Mutating a minibinder against a Novosphingobium L,D-transpeptidase domain protein

The target was a murein L,D-transpeptidase catalytic domain-containing protein from Novosphingobium.

Target sequence: MPRLHFANLEAGTVRSFLVTHGKGSDPDHDGFLHWFSNEPGSLATSRGAYISYEWYVGKYGVSIRLGGLDPDNSNALNRAIVMHSAPYAAPEMLEKFGKLGRSDGCLAMAPGDDFNAALTQLSGGRVIFADKLGIY

Starting binder: QRAENIARAKSAPQKDVALFLEFADGSPVDTMTQEEIDYIADRLKDYLSPENLSKLVAVLRKNFLQ

The predicted pose of the binder on its target:
Amino acid sequence: MPRLHFANLEAGTVRSFLVTHGKGSDPDHDGFLHWFSNEPGSLATSRGAYISYEWYVGKYGVSIRLGGLDPDNSNALNRAIVMHSAPYAAPEMLEKFGKLGRSDGCLAMAPGDDFNAALTQLSGGRVIFADKLGIY
Amino acid sequence: QRAENIARAKSAPQKDVALFLEFADGSPVDTMTQEEIDYIADRLKDYLSPENLSKLVAVLRKNFLQ
């Protein structure tokens, strides 16, 4: 179930990708994002608008640092929230286990073409918005 | 830091916006109502130029509006 959508404002198109959520948002690992948290140490995904930074190489390999634009994710930089690739975010996980692995709050994408799209389209000053719809 | 991030978002030539979305019941977001599109636009209005916000709404209507 793709949950990450890249809207290309020039082409008017959308590409959709699998993405992980944090362990703190899904402690029983049922594959659904149950709640958000901004708390350091929660291991949860935070809701809200982020800004992407330029890519860099960190402990997870090539990564895109995310800064928080909203109060709900104001700790994103302090929590070291990034986009990165990881095998536990790959579609083989759905085939084998029916669900992706979870991050420590970061947005992990499948290695290869999926994460390369993020590097191409989202590195350096792009907006990412995370939320649940239909609550109000 | 937050003020700097907001200024960077507004000043960048934004070709793409990414949306990490689920419905409250956990189902995938593959369609949207106009109200949900308007909600996203309202949440992002302070972070995108008026031109890019208008383009985002158009993209969401084209690709998700039921």
């Amino acid at each position: 179930m793709p949950r990450l959508h890249f809207a290309n404002l020039e082409a008017g198109t959308v590409r959709s990708f699998l993405v992980t959520h944090g362990k703190g948002s899904d402690p029983d690992h049922d594959g659904f994002l149950h709640w958000f948290s901004n708390e350091p140490g929660s291991l949860a995904t935070s809701r809200g608008a982020y800004i992407s930074y330029e890519w860099y190489v960190g402990k997870y390999g090539v990564s895109i640092r995310l800064g928080g634009l909203d109060p709900d994710n104001s700790n994103a930089l302090n929590r070291a929230i990034v986009m990165h690739s990881a095998p536990y975010a790959a579609p083989e996980m759905l085939e084998k286990f029916g669900k992706l692995g979870r991050s420590d709050g970061c947005l992990a994408m499948a290695p290869g073409d999926d994460f390369n799209a993020a590097l191409t389209q989202l590195s350096g000053g792009r907006v990412i918005f995370a939320d649940k719809l239909g609550i109000y | 830091q937050r003020a700097e991030n907001i200024a960077r978002a507004k000043s960048a030539p934004q070709k793409d916006v990414a949306l990490f979305l689920e419905f409250a019941d956990g189902s995938p977001v593959d369609t949207m109502t106009q109200e949900e599109i308007d909600y996203i636009a309202d949440r992002l209005k302070d972070y995108l130029s008026p031109e890019n916000l208008s383009k985002l709404v158009a993209v969401l209507r084209k690709n998700f509006l039921q």

All structures and binding outcomes here were computed predictions, and none was measured in an experiment.

Trial 1 made p.Asp16Tyr/p.Val17Ile/p.Phe20Gln in the binder's strand, and predicted affinity increased. Tyr16 traded a hydrogen bond to target Gln121 for one to Asn8 and lay against both, while Ile17 reached target Leu9 as well as Val127. Gln20 lost the phenylalanine's contacts with target Arg3, Leu33 and Leu107 but kept its backbone hydrogen bonds. Added packing at 16 and 17 may have outweighed that loss, though no mutation was isolated. This design became the current lead.

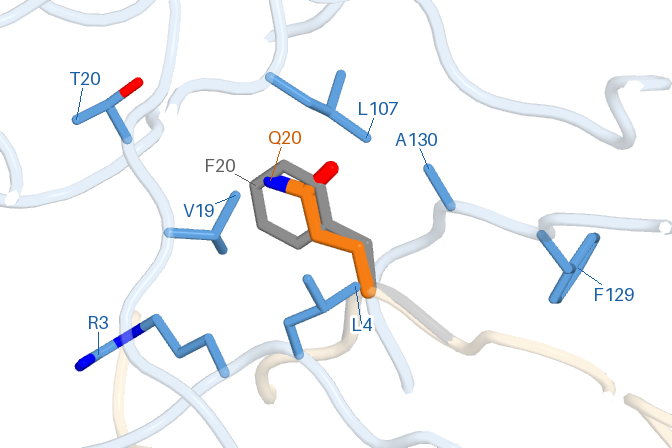
The p.Phe20Gln site, with the old side chain gray, the new one orange, and target residues including Arg3, Val19, Leu107 and Ala130 blue. Throughout, dashed lines are the polar contacts of just the one model drawn; the text follows the consensus of the predictions, so the two can differ.

With p.Tyr16Arg/p.Asp25Ala in trial 2, predicted affinity was far lower than the current lead's. Arg16 still touched target Asn8 and Gln121, but its hydrogen bond moved back to Gln121. In the binder's loop, Ala25 gave up only a glancing contact with target Phe32. The aromatic ring at 16 may have fitted better than a flexible, charged chain.

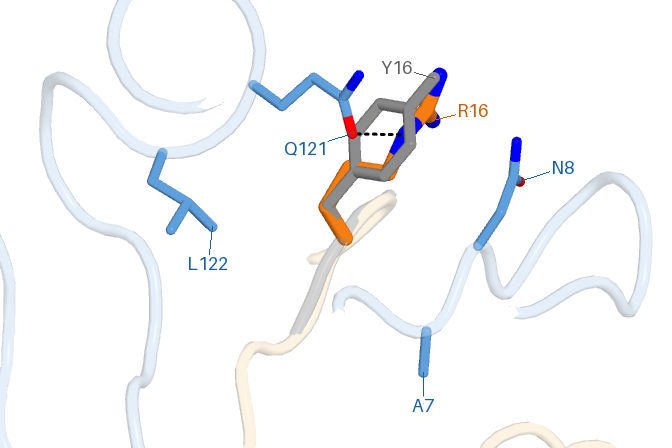
The p.Tyr16Arg site beside target Asn8 and Gln121.

Trial 3, p.Ala18Ser/p.Val59Ala, scored below the current lead. Ser18 kept the strand's backbone bonds but put a hydroxyl among target Phe6, Leu122 and Ile128. Ala59, in the binder's third helix, no longer reached target Ala7 or Leu9. Either burying a polar group or removing hydrophobic packing could have been the cost.

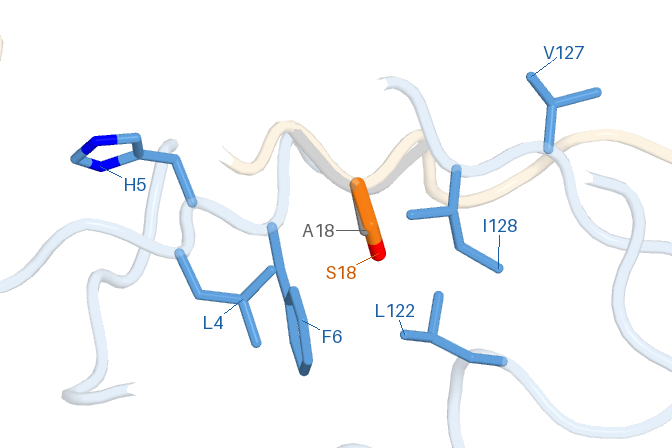
The p.Ala18Ser site among target Phe6, Leu122 and Ile128.

In trial 4, p.Gln14Arg/p.Tyr39Trp left predicted affinity about the same. Loop residue Arg14 exchanged hydrogen bonds to the target backbone at Gly125 and Val127 for bonds with Thr120 and Arg126, while sitting near the latter's like charge. In the second helix, Trp39 lost hydrogen bonds to target Arg47 and Asp131 but added packing against Phe129 and Tyr136. Gains and losses may have cancelled, and neither mutation was kept.

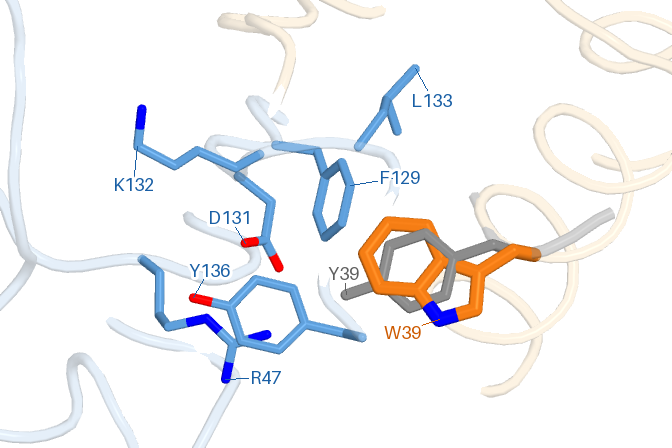
The p.Tyr39Trp site with target Arg47, Phe129, Asp131 and Tyr136.

Trial 5 introduced p.Lys15Arg/p.Ile17Val/p.Leu19Arg, and the modelled interface deteriorated sharply. These positions lost their backbone pairing with target Leu9, Ala7 and His5. Val17 now sat against target Phe6, Leu122 and Ile128, the neighbours of binder Ala18 in the current lead, and Arg19 moved toward target Val19 and His21. This suggested that the strand had slipped out of register, perhaps to keep a charge out of leucine's hydrophobic site.

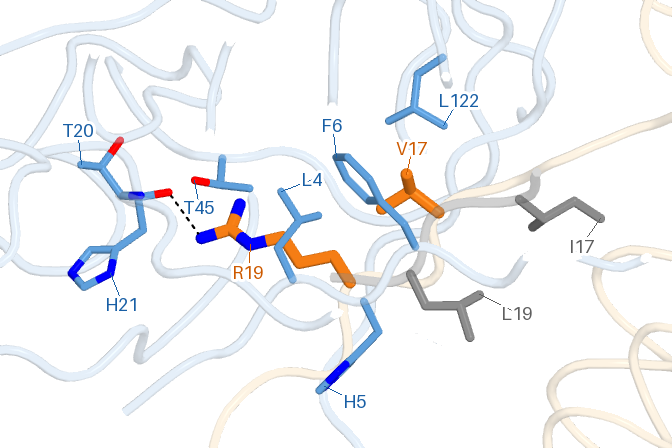
The p.Ile17Val/p.Leu19Arg sites with target Phe6, Thr20, His21 and Leu122.

Trial 6, p.Arg2Ser/p.Arg43Asn, scored about level with the current lead and was not adopted. Ser2, in the first helix, lost a hydrogen bond to the backbone of target Leu69. Asn43, in the second, gave up salt bridges to target Asp70 and Asp131, but hydrogen bonded to target Arg47, whose charge had been close to the old arginine's. Relief of that repulsion may have offset the lost bridges.

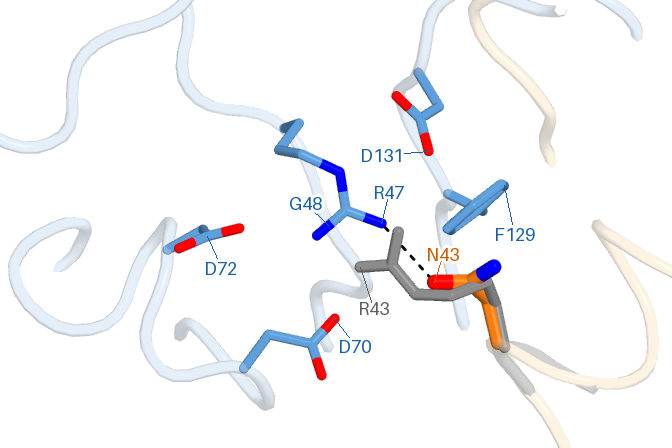
The p.Arg43Asn site near target Arg47, Asp70 and Asp131.

After p.Leu21Lys/p.Ala24Val/p.Pro28Tyr in trial 7, predicted affinity decreased greatly. Lys21 stayed paired with the backbone of target Arg3 but lost leucine's packing against target His5 and Phe129. In the following loop, Val24 lost the backbone bond to target Leu133, and Tyr28 touched target Phe32 in place of Arg3. A charge in a hydrophobic site and a disturbed loop were both plausible causes.

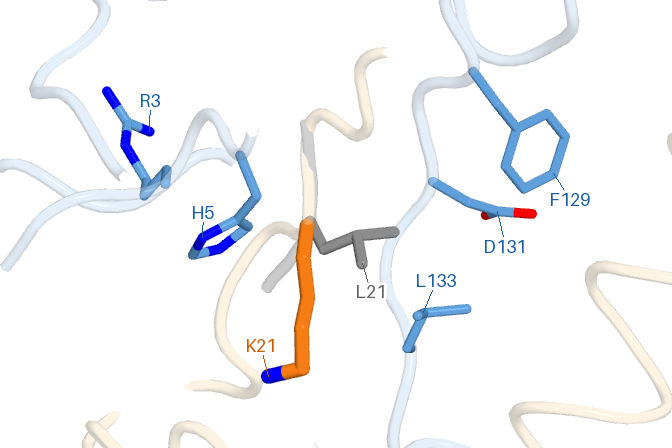
The p.Leu21Lys site with target His5, Phe129 and Leu133.

Trial 8 tested p.Leu19Met/p.Glu22Asp/p.Asp25Lys, and predicted affinity was lower. Met19 no longer rested on target Phe129. The shorter Asp22 kept the salt bridge to target Arg3 but lost the one to Lys132, while Lys25 settled against target Phe32. The strand's side chains seemed to matter even when their backbone pairing survived.

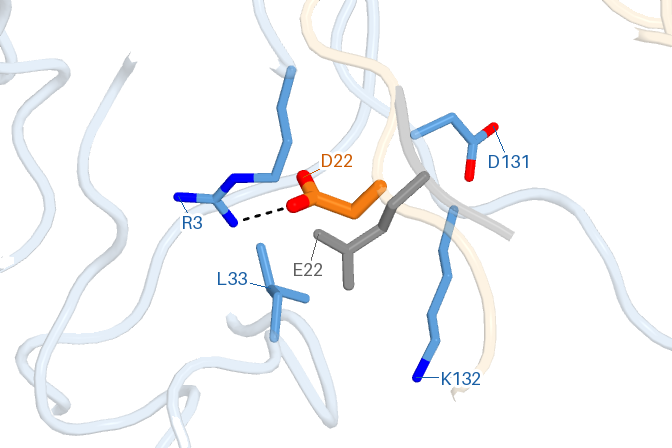
The p.Glu22Asp site beside target Arg3 and Lys132.

For p.Gln14Glu/p.Tyr47Lys/p.Asn63Arg in trial 9, predicted affinity was essentially unchanged, and the current lead stayed. Glu14 lost its hydrogen bonds to the target backbone, as did Arg63 in the third helix. Loop residue Lys47 replaced tyrosine's hydrogen bonds with a salt bridge to target Asp70 and still lay along target Ala49 and Leu69, which may have compensated.

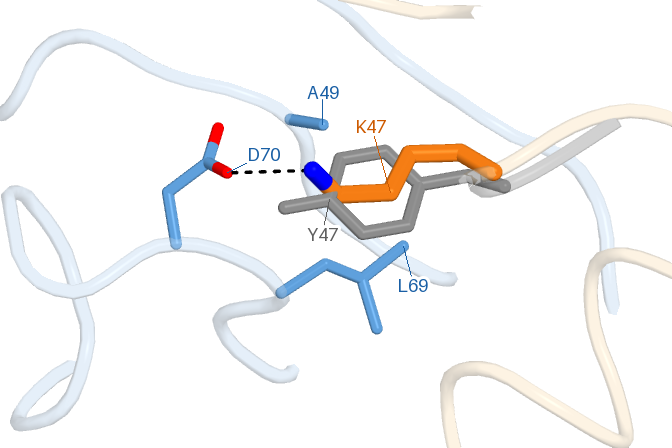
The p.Tyr47Lys site with target Ala49, Leu69 and Asp70.

Trial 10, p.Leu19Trp/p.Glu22Tyr, scored far below the current lead. Trp19 added contacts with target His5, Ala7 and Val14, while binder Leu21 lost its own contact with that histidine. Tyr22 lay against target Arg3 and Lys132 but could form a salt bridge with neither. Lost charge pairing, crowding by the indole, or both probably outweighed the extra packing.

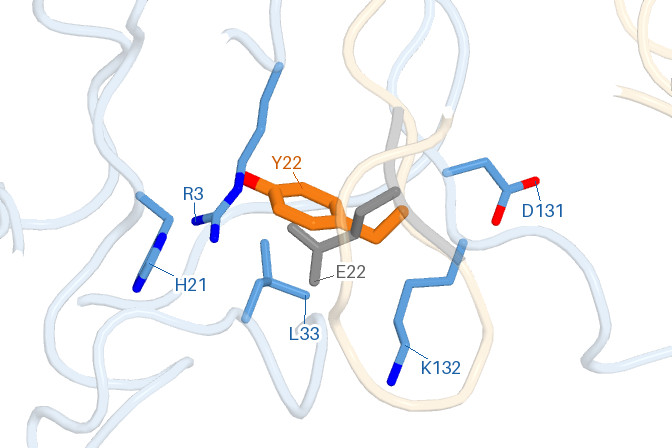
The p.Glu22Tyr site with target Arg3, Leu33 and Lys132.

In trial 11, p.Pro13Lys/p.Glu22Asp/p.Leu48Ile made the modelled interface deteriorate. Asp22 again bridged to target Arg3 but not Lys132. In the binder's loops, Lys13 lost proline's backbone hydrogen bond to target Arg126, and Ile48 touched target Val127 as leucine had. The shortened acid was a recurring suspect, although removing a rigid proline could also have hurt.

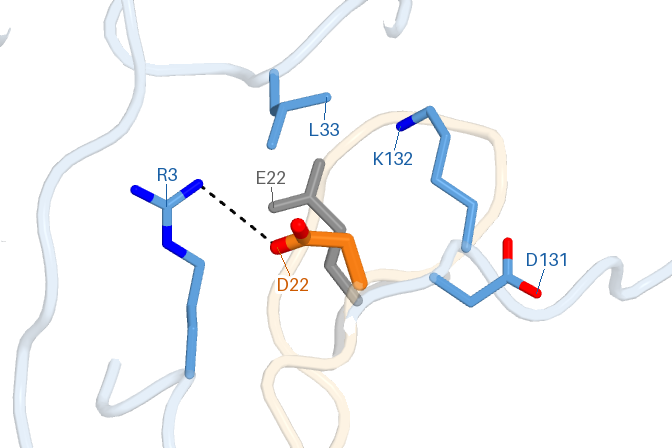
The p.Glu22Asp site with target Arg3, Asp131 and Lys132.

Trial 12 made p.Gln1Met/p.Ile6Val/p.Tyr39Gln, and predicted affinity held about steady. Binder positions 1 and 6 had only grazed the target to begin with. Gln39, however, lost tyrosine's hydrogen bonds to target Arg47 and Asp131 and made no lasting contact. The contacts did not explain why that cost so little. The mutations were not carried forward.

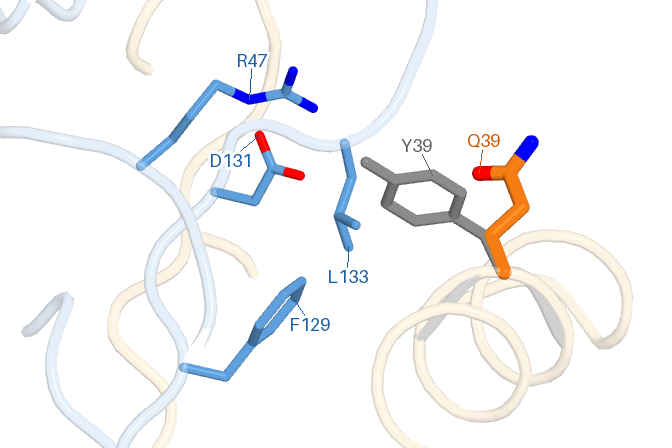
The p.Tyr39Gln site near target Arg47, Asp131 and Leu133.

With p.Glu35Lys/p.Glu36Asp in trial 13, the modelled interface improved. Both positions lay in the second helix. Asp36 kept the packing against target Leu133 and added a hydrogen bond to Tyr136, the end of the target sequence. Lys35 brushed that tyrosine, whereas glutamate had made no stable contact. The pair may have helped secure the target's tail, and this design became the current lead.

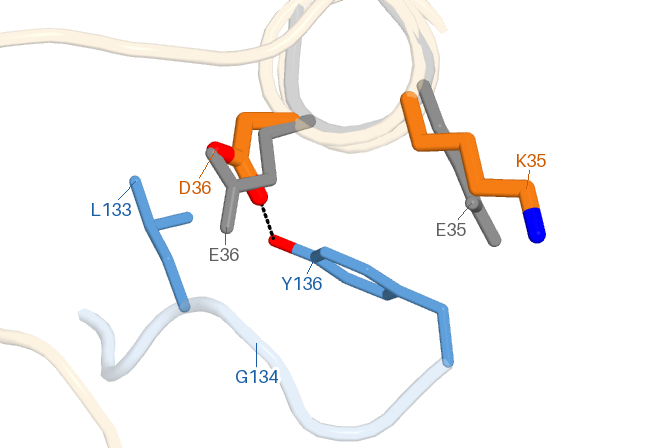
The p.Glu35Lys/p.Glu36Asp sites with target Leu133, Gly134 and Tyr136.

Trial 14, p.Lys15Pro/p.Glu22Asp, scored below this new lead. Just ahead of the strand, Pro15 kept the backbone bond with target Leu9 but lost the salt bridge to target Glu10, touching Arg126 instead. Asp22 once more lacked the bridge to target Lys132, consistent with a need for glutamate's extra reach.

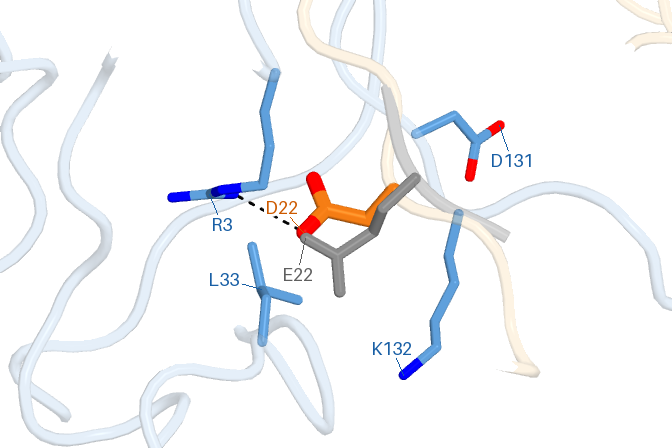
The p.Glu22Asp site among target Arg3, Leu33 and Lys132.

In trial 15, p.Lys15Glu/p.Tyr47Phe gave similar predicted affinity and was not kept. Reversing the charge at 15 switched its salt bridge from target Glu10 to Arg126, and binder Lys55 picked up the freed glutamate. Phe47 lost the hydroxyl's hydrogen bonds but still covered target Ala49, Leu69 and Asp70, suggesting that those bonds were dispensable.

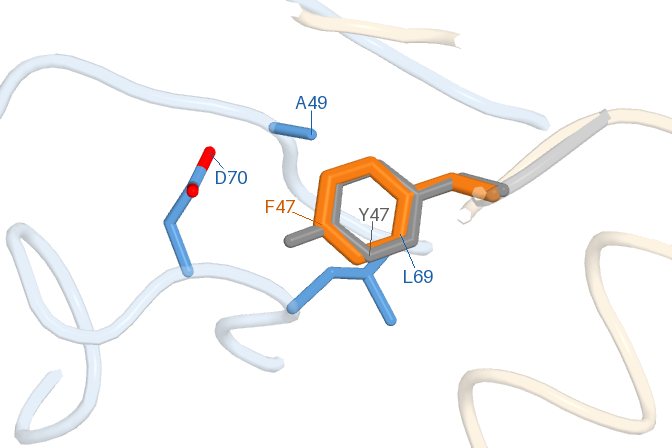
The p.Tyr47Phe site against target Ala49, Leu69 and Asp70.

Trial 16 introduced p.Gln14Ser/p.Pro28Asp, and predicted affinity decreased steeply. Ser14 lost the hydrogen bonds to target Gly125 and Val127, while Asp28 kept contact with target Met1 but not Arg3. Since other replacements at 14 had lost those bonds without a net penalty, removal of the loop-stiffening proline was the likelier cause, though it was not tested alone.

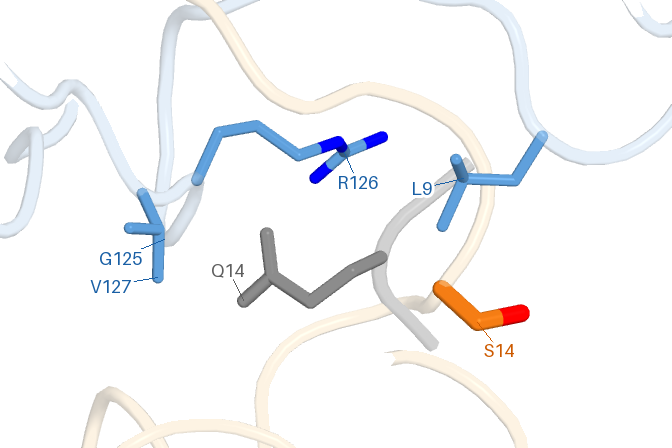
The p.Gln14Ser site with target Leu9, Gly125, Arg126 and Val127.

The best design overall came from trial 13. It carried p.Asp16Tyr/p.Val17Ile/p.Phe20Gln/p.Glu35Lys/p.Glu36Asp, and its predicted affinity was far higher than the starting binder's, with a confidently modelled interface.

Final binder: QRAENIARAKSAPQKYIALQLEFADGSPVDTMTQKDIDYIADRLKDYLSPENLSKLVAVLRKNFLQ

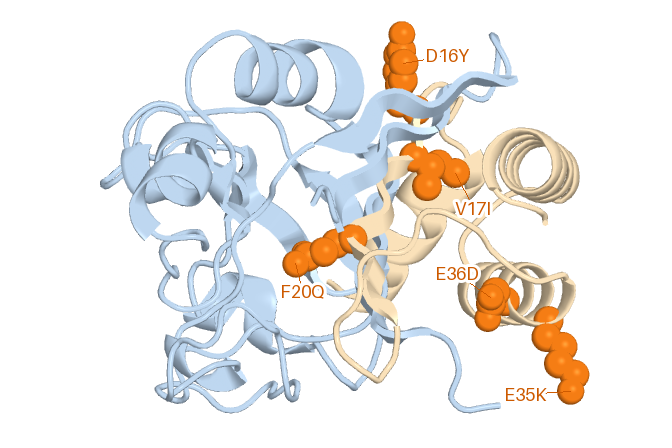
The whole final complex, with the target pale blue, the binder pale orange and side chains that differ from the start as orange spheres.

The predictions favored a binder strand, residues 16 to 22, paired in register with target Arg3 to Ala7 on one side and Val127 to Leu133 on the other. Because mutations came in groups, side-chain preferences remained inferences. Along that strand they pointed to an aromatic Tyr16, a hydrophobic Ile17, a small nonpolar Ala18, leucines at 19 and 21 against target Phe129, and a Glu22 long enough to bridge target Arg3 and Lys132. Position 20 accepted glutamine.

Around the strand, the predictions favored binder Ala24 and Pro28 in the loop, Lys35 with Asp36 near target Tyr136, and Val59 against target Ala7 and Leu9. Binder positions 39, 43 and 47 tolerated the replacements tried despite their polar contacts. The changes to avoid, judging by the designs with lower predicted affinity, were positive charge at 16, 19 or 21, a hydroxyl at 18, methionine or tryptophan at 19, a shorter or uncharged residue at 22, a smaller one at 59, and loss of the proline at 28.